Mutating a minibinder against an LTXXQ motif family protein

The target, an LTXXQ motif family protein from Puia: MKRSLGFIMFVLGLNLIVHAQAPDTTGQPQKKPSPAKQAAHQLQILQQQLNLSEDQVQQLQVILINRDVALDSIRNNPSSDARTDNRSRRDINRDADQKINALLTDQQKPLYQQWKQQQREKAQEKAMEKRLQATQPQPGS

The starting design, a 77-residue minibinder: DSFEEFIKRILAKLSEEQQEELANEAIKELEEAVKKGEDDDSFILFVFLLIQVYAKNTKNPEFARSLSRKFESILLQ

Backbone model:
């Protein structure tokens, strides 16, 4: 009677949706990437860049999903005080970064730091390119 | 009160073989939902937590890793 496990899955899915008050998940497609899908893309990149073992990939998957889900929760449920939200985002990112460093080998840690620095530099370069494209020469503004 | 605690209670009642079967069925249901564009974040998170709880308690880490790889592959589509 293995069908009972499939029935349990259907019942669990329905109850979890109702319990979670899934207001933005009523089956409508969303342009925003889900936090789990966003984490999966970053996981794939880091797996390649850091040459992670299978055990490290599994651990990193947990860290990235938990981080991105927590950040998404703040985005969808902002507090009345923006400073509280900013502190929470900072703490979430710091906690995830500490956990990532803890799972890496001594050889992988500097690669991770280099990768993070490259992402910051790419973001800065991209922002400068957008500014140059949007900024046409203006006479004496 | 959380998905994780609920899943722990369910898995504690199951044999290793039954836990593997449940995790496989959850992955199949997620794959079907993603193919239809009917996945939502709550269901994705439920499947993720099920795999995570299974992996913590299993004596079969290779199978747990295969589930994590399949989960990732489904989400990257």
């Amino acid at each position: 009677m293995k069908r009972s496990l499939g029935f349990i899955m259907f019942v669990l899915g329905l109850n979890l949706i109702v319990h979670a008050q899934a207001p933005d998940t009523t089956g409508q497609p969303q342009k925003k990437p889900s936090p789990a899908k966003q984490a999966a893309h970053q996981l794939q990149i880091l797996q390649q860049q850091l040459n992670l073992s299978e055990d490290q990939v599994q651990q990193l998957q947990v860290i990235l999903i938990n981080r991105d889900v927590a950040l998404d929760s703040i985005r969808n449920n902002p507090s009345s005080d923006a400073r509280t939200d900013n502190r929470s985002r900072r703490d979430i990112n710091r906690d995830a970064d500490q956990k990532i460093n803890a799972l890496l080998t001594d050889q992988q840690k500097p690669l991770y730091q280099q990768w993070k620095q490259q992402q910051r530099e790419k973001a800065q370069e991209k922002a400068m390119e957008k500014r140059l494209q949007a900024t046409q020469p203006q006479p004496g503004s | 009160d959380s998905f994780e605690e609920f899943i722990k209670r369910i898995l504690a009642k199951l044999s290793e073989e039954q836990q593997e079967e449940l995790a496989n069925e959850a992955i199949k249901e997620l794959e079907e939902a993603v193919k239809k564009g009917e996945d939502d974040d709550s269901f994705i998170l439920f499947v993720f937590l099920l795999i995570q709880v299974y992996a913590k308690n299993t004596k079969n880490p290779e199978f747990a890793r295969s589930l994590s790889r399949k989960f990732e592959s489904i989400l990257l589509q």

The site is mostly helical. Binder helices 1 and 2, with Phe46 of helix 3, meet a hydrophobic stretch including target Met9, Leu12 and Leu16. Binder Asp39 and Asp41 lie by target Lys37 and Ser34, helix 3 covers target Gln61 to Val69, and helix 4 runs along target Ala36 to Gln44 and reaches Glu54.

Every structure and effect on binding here is a computational call, not a measurement. Mutations are in the binder, and each mutant is built on and compared with the incumbent, the best design so far.

Following Glu21Trp/Arg69Lys, predicted affinity decreases relative to the incumbent, here the starting design. In helix 2, Glu21 only grazes target Lys2, whereas the tryptophan rests against target Leu5. In helix 4, lysine keeps the salt bridge that Arg69 makes to target Glu54 and also packs against it. These contacts do not explain the loss.

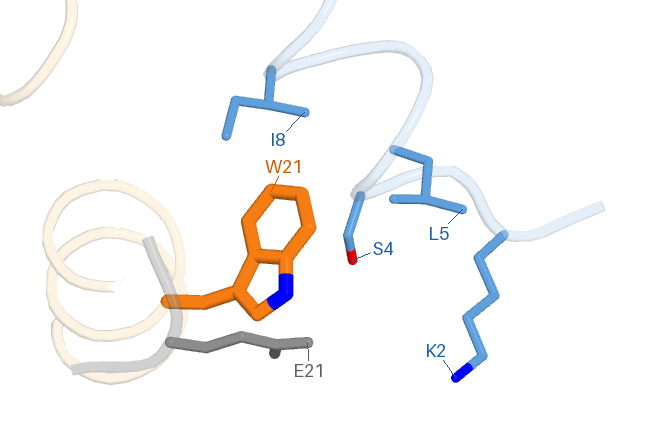
Glu21Trp near target Lys2 and Leu5, with the old side chain gray, the new one orange and target residues blue. In every panel, a dashed line is a polar contact in that particular model; the discussion ignores those that don't recur across predictions.

If I had to sum up the prediction for Phe48Tyr in a word, it'd be worse. Phe48, in helix 3, lies across target Gln61, Val62 and Ile65, and tyrosine keeps only Ile65. The added hydroxyl probably stops the ring from settling in the same way.

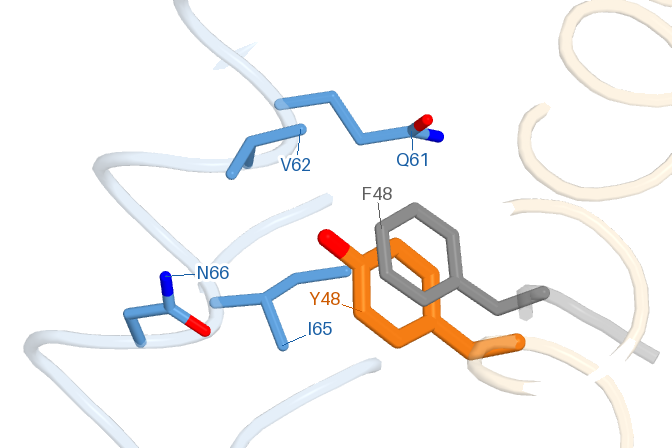
Phe48Tyr with target Gln61, Val62 and Ile65.

Effect on affinity of Phe3Leu/Ala55Gly: essentially none expected. Phe3 in helix 1 leans on target Leu16, and Ala55 in helix 3 brushes target Gln58. Neither replacement holds a steady contact, though binder Arg69 now packs against target Glu54. The lost contacts seem dispensable, but a tie leaves the incumbent in place.

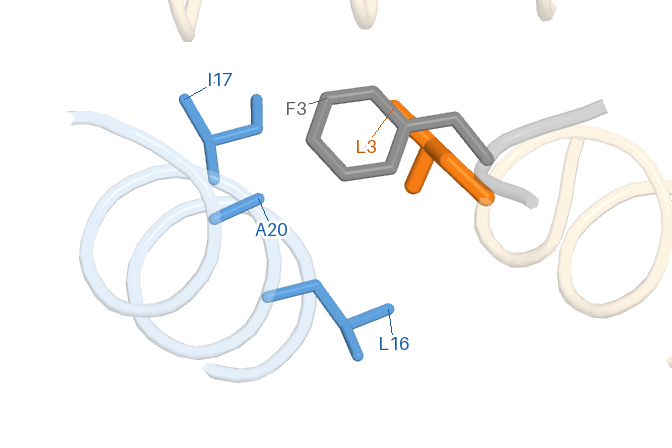
Phe3Leu with target Leu16, Ile17 and Ala20.

With Glu72Asp/Leu76Tyr, predicted affinity falls sharply. In the incumbent's helix 4, Glu72 touches target Leu43, and Leu76 sits among target Ala40, His41 and Gln44. The mutant cannot be placed reliably, so there are no new contacts to read. Aspartate may be too short and polar, or tyrosine too bulky.

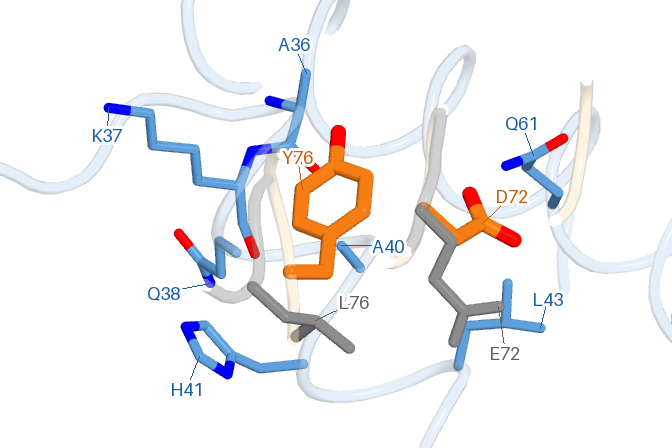
Glu72Asp/Leu76Tyr laid onto the incumbent's pose, near target Ala40, His41 and Leu43.

Phe46Met/Leu76His is, in short, predicted to be far worse. Phe46 spans target Met9, Leu12 and Leu16, and methionine trades its rigid ring for a flexible chain. Histidine brings polarity to the leucine's seat by target Ala40. No convincing complex emerges, and either mutation could be responsible.

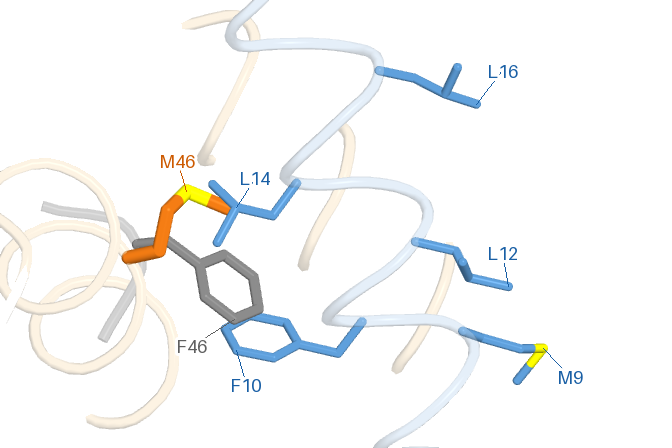
Phe46Met with target Met9, Leu12 and Leu16.

The expected effect of Asp41Tyr/Leu75Phe on affinity is strongly detrimental. Asp41, in helix 3, lies against target Ser34, while Leu75 in helix 4 fits against target Ala36, Lys37 and Ala40. Alanines let a neighboring helix come close, so a larger ring may not fit. With the binding mode uncertain, that remains a guess.

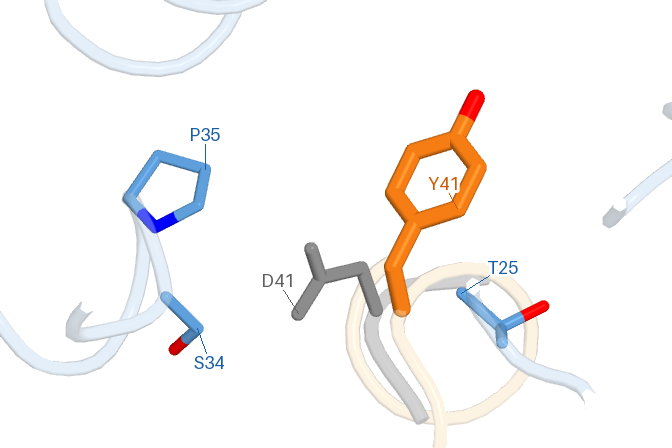
Asp41Tyr laid onto the incumbent's pose, beside target Ser34 and Pro35.

After Phe6Ala, predicted affinity is roughly maintained. The helix 1 ring contacts target Leu12, whereas alanine only skims target Leu16, and the binder shifts its pose. This ring appears nonessential, perhaps because the complex can readjust. The incumbent stays.

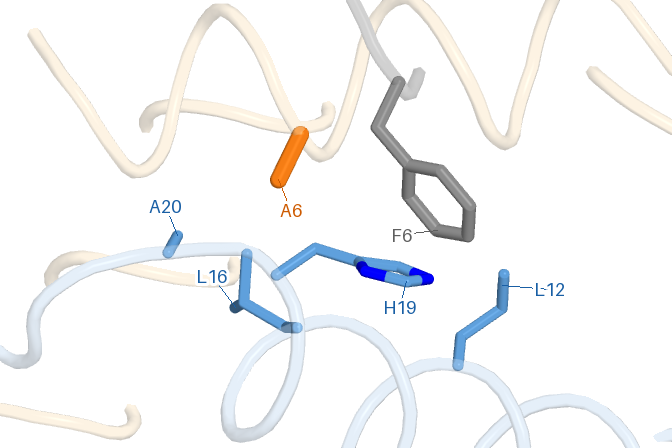
Phe6Ala with target Leu12 and Leu16.

My summary of the prediction for Gln52Val/Leu75Asp is much worse, and the mutant has no trustworthy placement. Gln52 in helix 3 touches target Val62, which a shorter valine may not reach. Aspartate puts a charge where Leu75 covers target Ala36 and Ala40. Burying charge is costly, but the mutations are not tested apart.

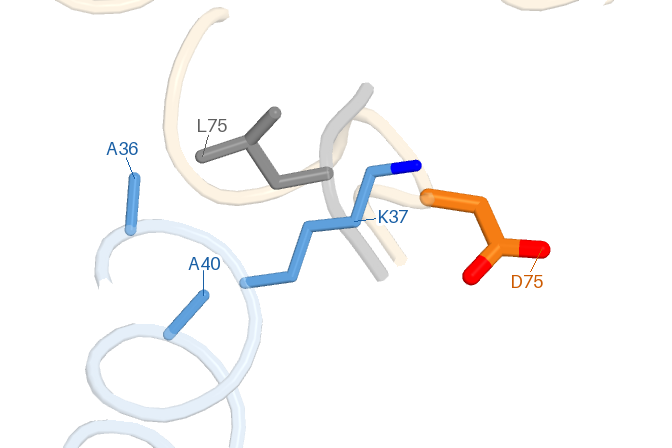
Leu75Asp laid onto the incumbent's pose, with target Ala36, Lys37 and Ala40.

Predicted effect on affinity, Ser68Leu/Leu76His: severely detrimental. Ser68 in helix 4 has a hydrogen bond involving backbone with target Gln61, and leucine adds bulk there. Leu76 again gives way to histidine, and the docking is unresolved. Every mutant replacing Leu76 has fared badly, which suggests it matters, although each carries another mutation.

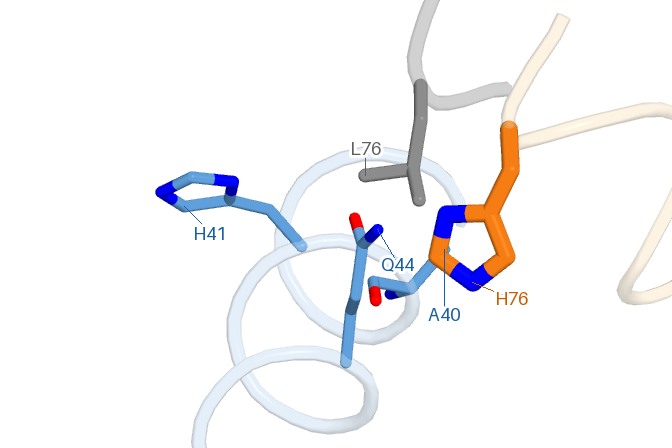
Leu76His with target Ala40, His41 and Gln44.

Following Glu21Asp/Asp41Gly, computed affinity drops steeply, and no dependable pose is found. Glu21 has only a marginal contact with target Lys2 to lose. Glycine removes the side chain that meets target Ser34 and may loosen helix 3, making position 41 the likelier, though unproven, cause.

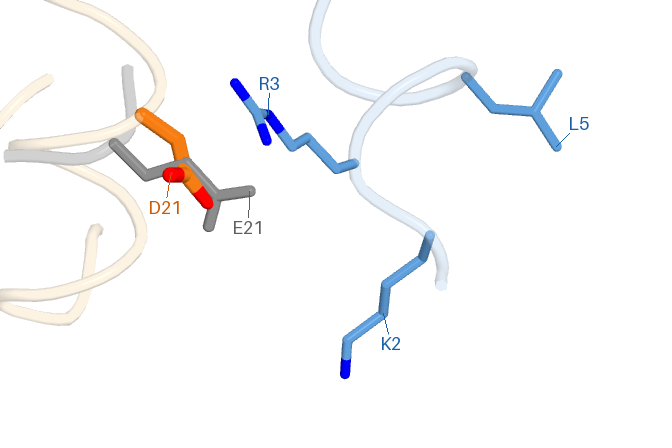
Glu21Asp with target Lys2, Arg3 and Leu5.

In a word, the forecast for Leu22Val is neutral. This helix 2 residue exchanges target Met9 for Leu5, and binder Arg65 loses its salt bridge to target Asp55. One hydrophobic partner seems about as good as another here, and the incumbent is unchanged.

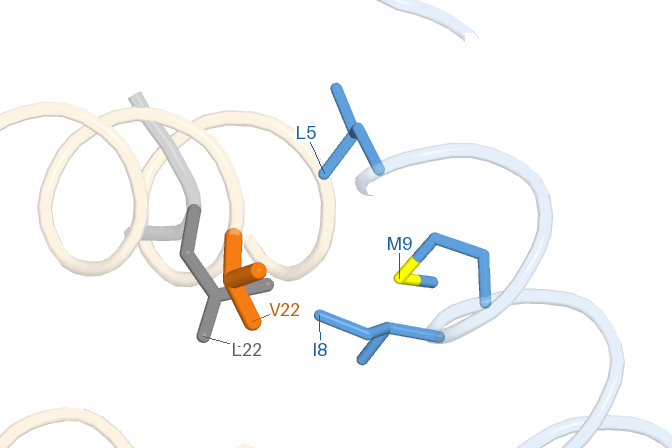
Leu22Val with target Leu5, Ile8 and Met9.

The predicted effect of Glu29Lys/Val47Ile on affinity is beneficial. Neither position 29 in helix 2 nor position 47 in helix 3 steadily touches the target, before or after, so contacts offer no explanation. Isoleucine might improve the binder's own packing, or the charge reversal might suit this acidic binder. Both mutations enter the incumbent.

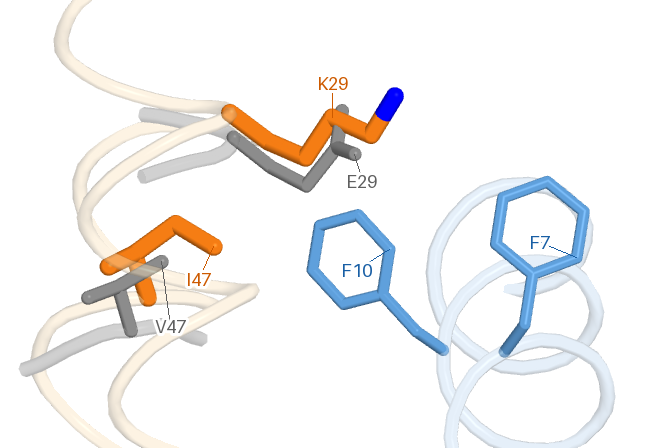
Glu29Lys/Val47Ile with target Phe7 and Phe10.

With Asp39Glu/Asp41Glu, predicted affinity increases over that new incumbent. In the loop, Glu39 keeps the salt bridge to target Lys37 and adds packing against it. Glu41 retains the aspartate's packing and hydrogen bond with target Ser34, reaches target Pro35, and hydrogen-bonds to the backbone of target Ala36. It also escapes the aspartate's closeness to the like-charged target Asp72. An extra methylene plausibly positions each carboxylate better, though the credit cannot be divided. Both are carried forward.

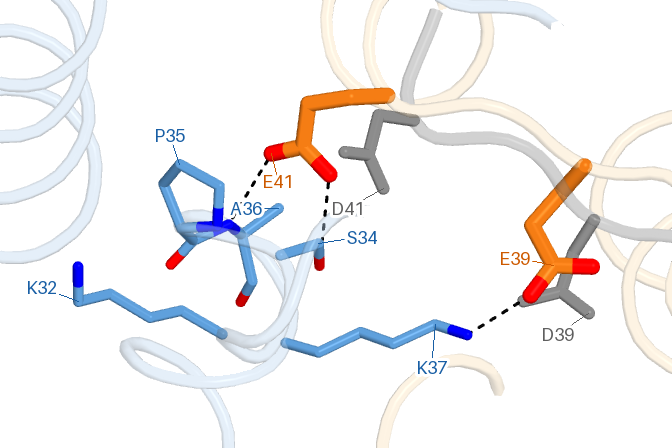
Asp39Glu/Asp41Glu with target Ser34, Pro35, Ala36 and Lys37.

I'd sum up the prediction for Phe48Met as far worse. Without the ring against target Gln61, Val62 and Ile65, the binder has no reliable placement. Methionine is hydrophobic and tyrosine aromatic, yet neither substitutes, so this spot probably needs phenylalanine's flat, wholly nonpolar shape.

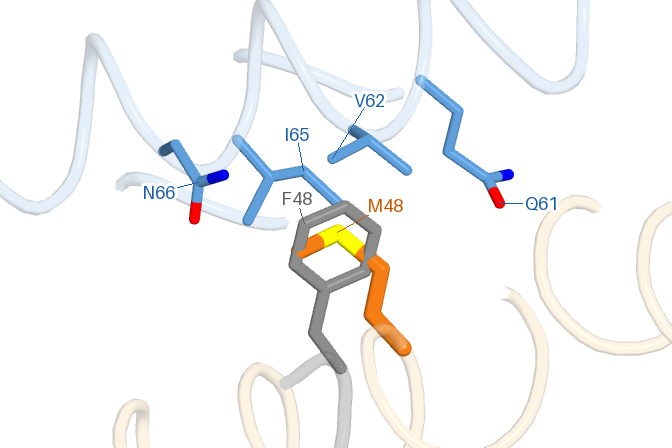
Phe48Met with target Gln61, Val62 and Ile65.

Expected effect on affinity, Glu39Ser/Ser68Ala: heavily detrimental. Serine cannot form Glu39's salt bridge with target Lys37, and alanine removes the hydroxyl from the residue beside target Gln61. The lost charge pair is a plausible cause, but the complex is too uncertain to confirm it.

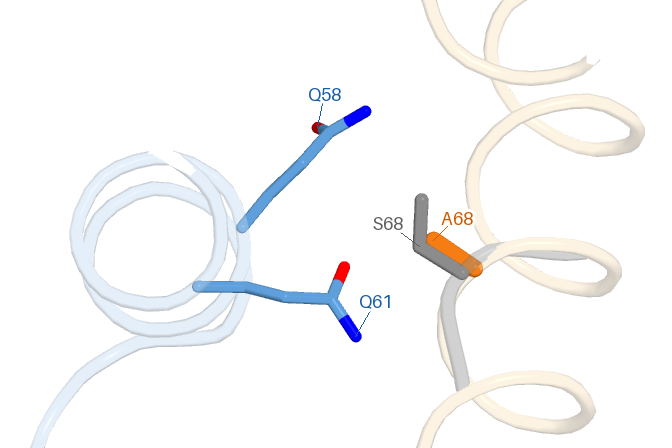
Ser68Ala laid onto the incumbent's pose, with target Gln58 and Gln61.

Following Glu72Leu, modelled affinity rises. Leucine keeps the glutamate's contact with target Leu43 and adds target Ala40. A hydrophobic side chain likely suits this nonpolar patch better than an acid, which also fits the poor showing of the Glu72Asp pair. Elsewhere, binder Arg69 gains packing with target Glu54 and binder Phe71 with target Gln61. The hydrogen bond between binder Ser68 and target Gln61 disappears, so it seems inessential. This mutant becomes the incumbent.

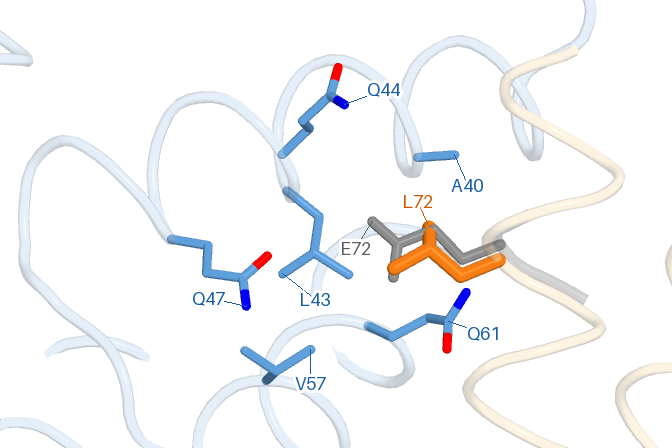
Glu72Leu with target Ala40 and Leu43.

Put briefly, Ile44Glu/Ala64Leu is predicted to be much worse. Ile44 in helix 3 lightly touches target Ser34, Ala36 and Lys37, and glutamate makes a hydrogen bond to Ser34 and a salt bridge to Lys37. Position 64 in helix 4 goes from no steady contact to grazing target Gln58. However, the pose shifts. Binder Phe48 picks up target Asn66, while binder Glu41 loses its hydrogen bonds to target Ser34 and Ala36 and its contact with Pro35. The new acid may be displacing a better-placed one, though the leucine could contribute.

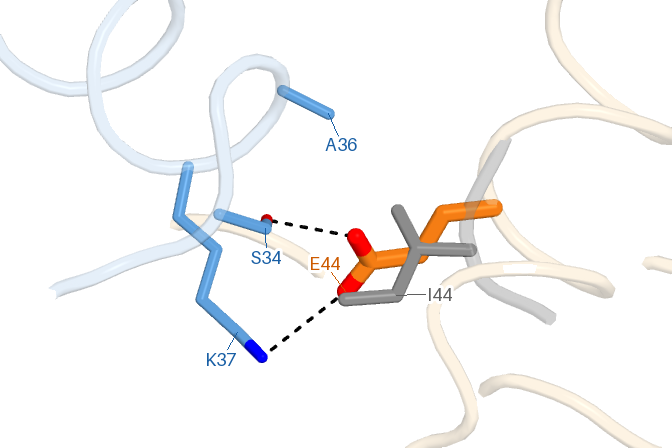
Ile44Glu with target Ser34, Ala36 and Lys37.

The best design overall carries Glu29Lys/Asp39Glu/Asp41Glu/Val47Ile/Glu72Leu. It is predicted to bind far better than the start, with a confidently modelled interface.

Its sequence: DSFEEFIKRILAKLSEEQQEELANEAIKKLEEAVKKGEEDESFILFIFLLIQVYAKNTKNPEFARSLSRKFLSILLQ

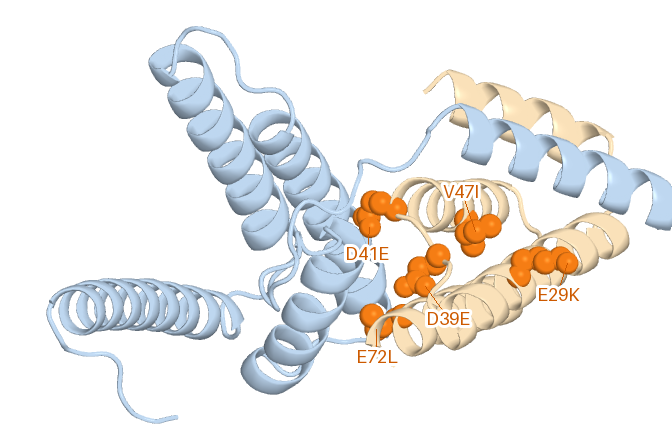
The whole final complex, with the target pale blue, the binder pale orange and side chains that differ from the start as orange spheres.

For this target, the predictions favor phenylalanine at binder position 48, against target Gln61, Val62 and Ile65, and leucine at 72, against target Ala40 and Leu43. Those preferences rest on single mutations. Paired mutations suggest keeping leucines at 75 and 76 along target Ala36 to Gln44, and glutamates at 39 and 41 to meet target Lys37 and Ser34 to Ala36. The best design also retains Phe46 on target Leu12 and Arg69 opposite target Glu54, and its Lys29 and Ile47 help as a pair for unclear reasons. Positions 3, 6 and 22 tolerate smaller hydrophobic residues.

The predictions argue against tyrosine or methionine at 48. More tentatively, they discourage rings or charge at 75 and 76, tyrosine or glycine at 41, losing the acid at 39, and adding one at 44, where new polar contacts come with the loss of those made by Glu41.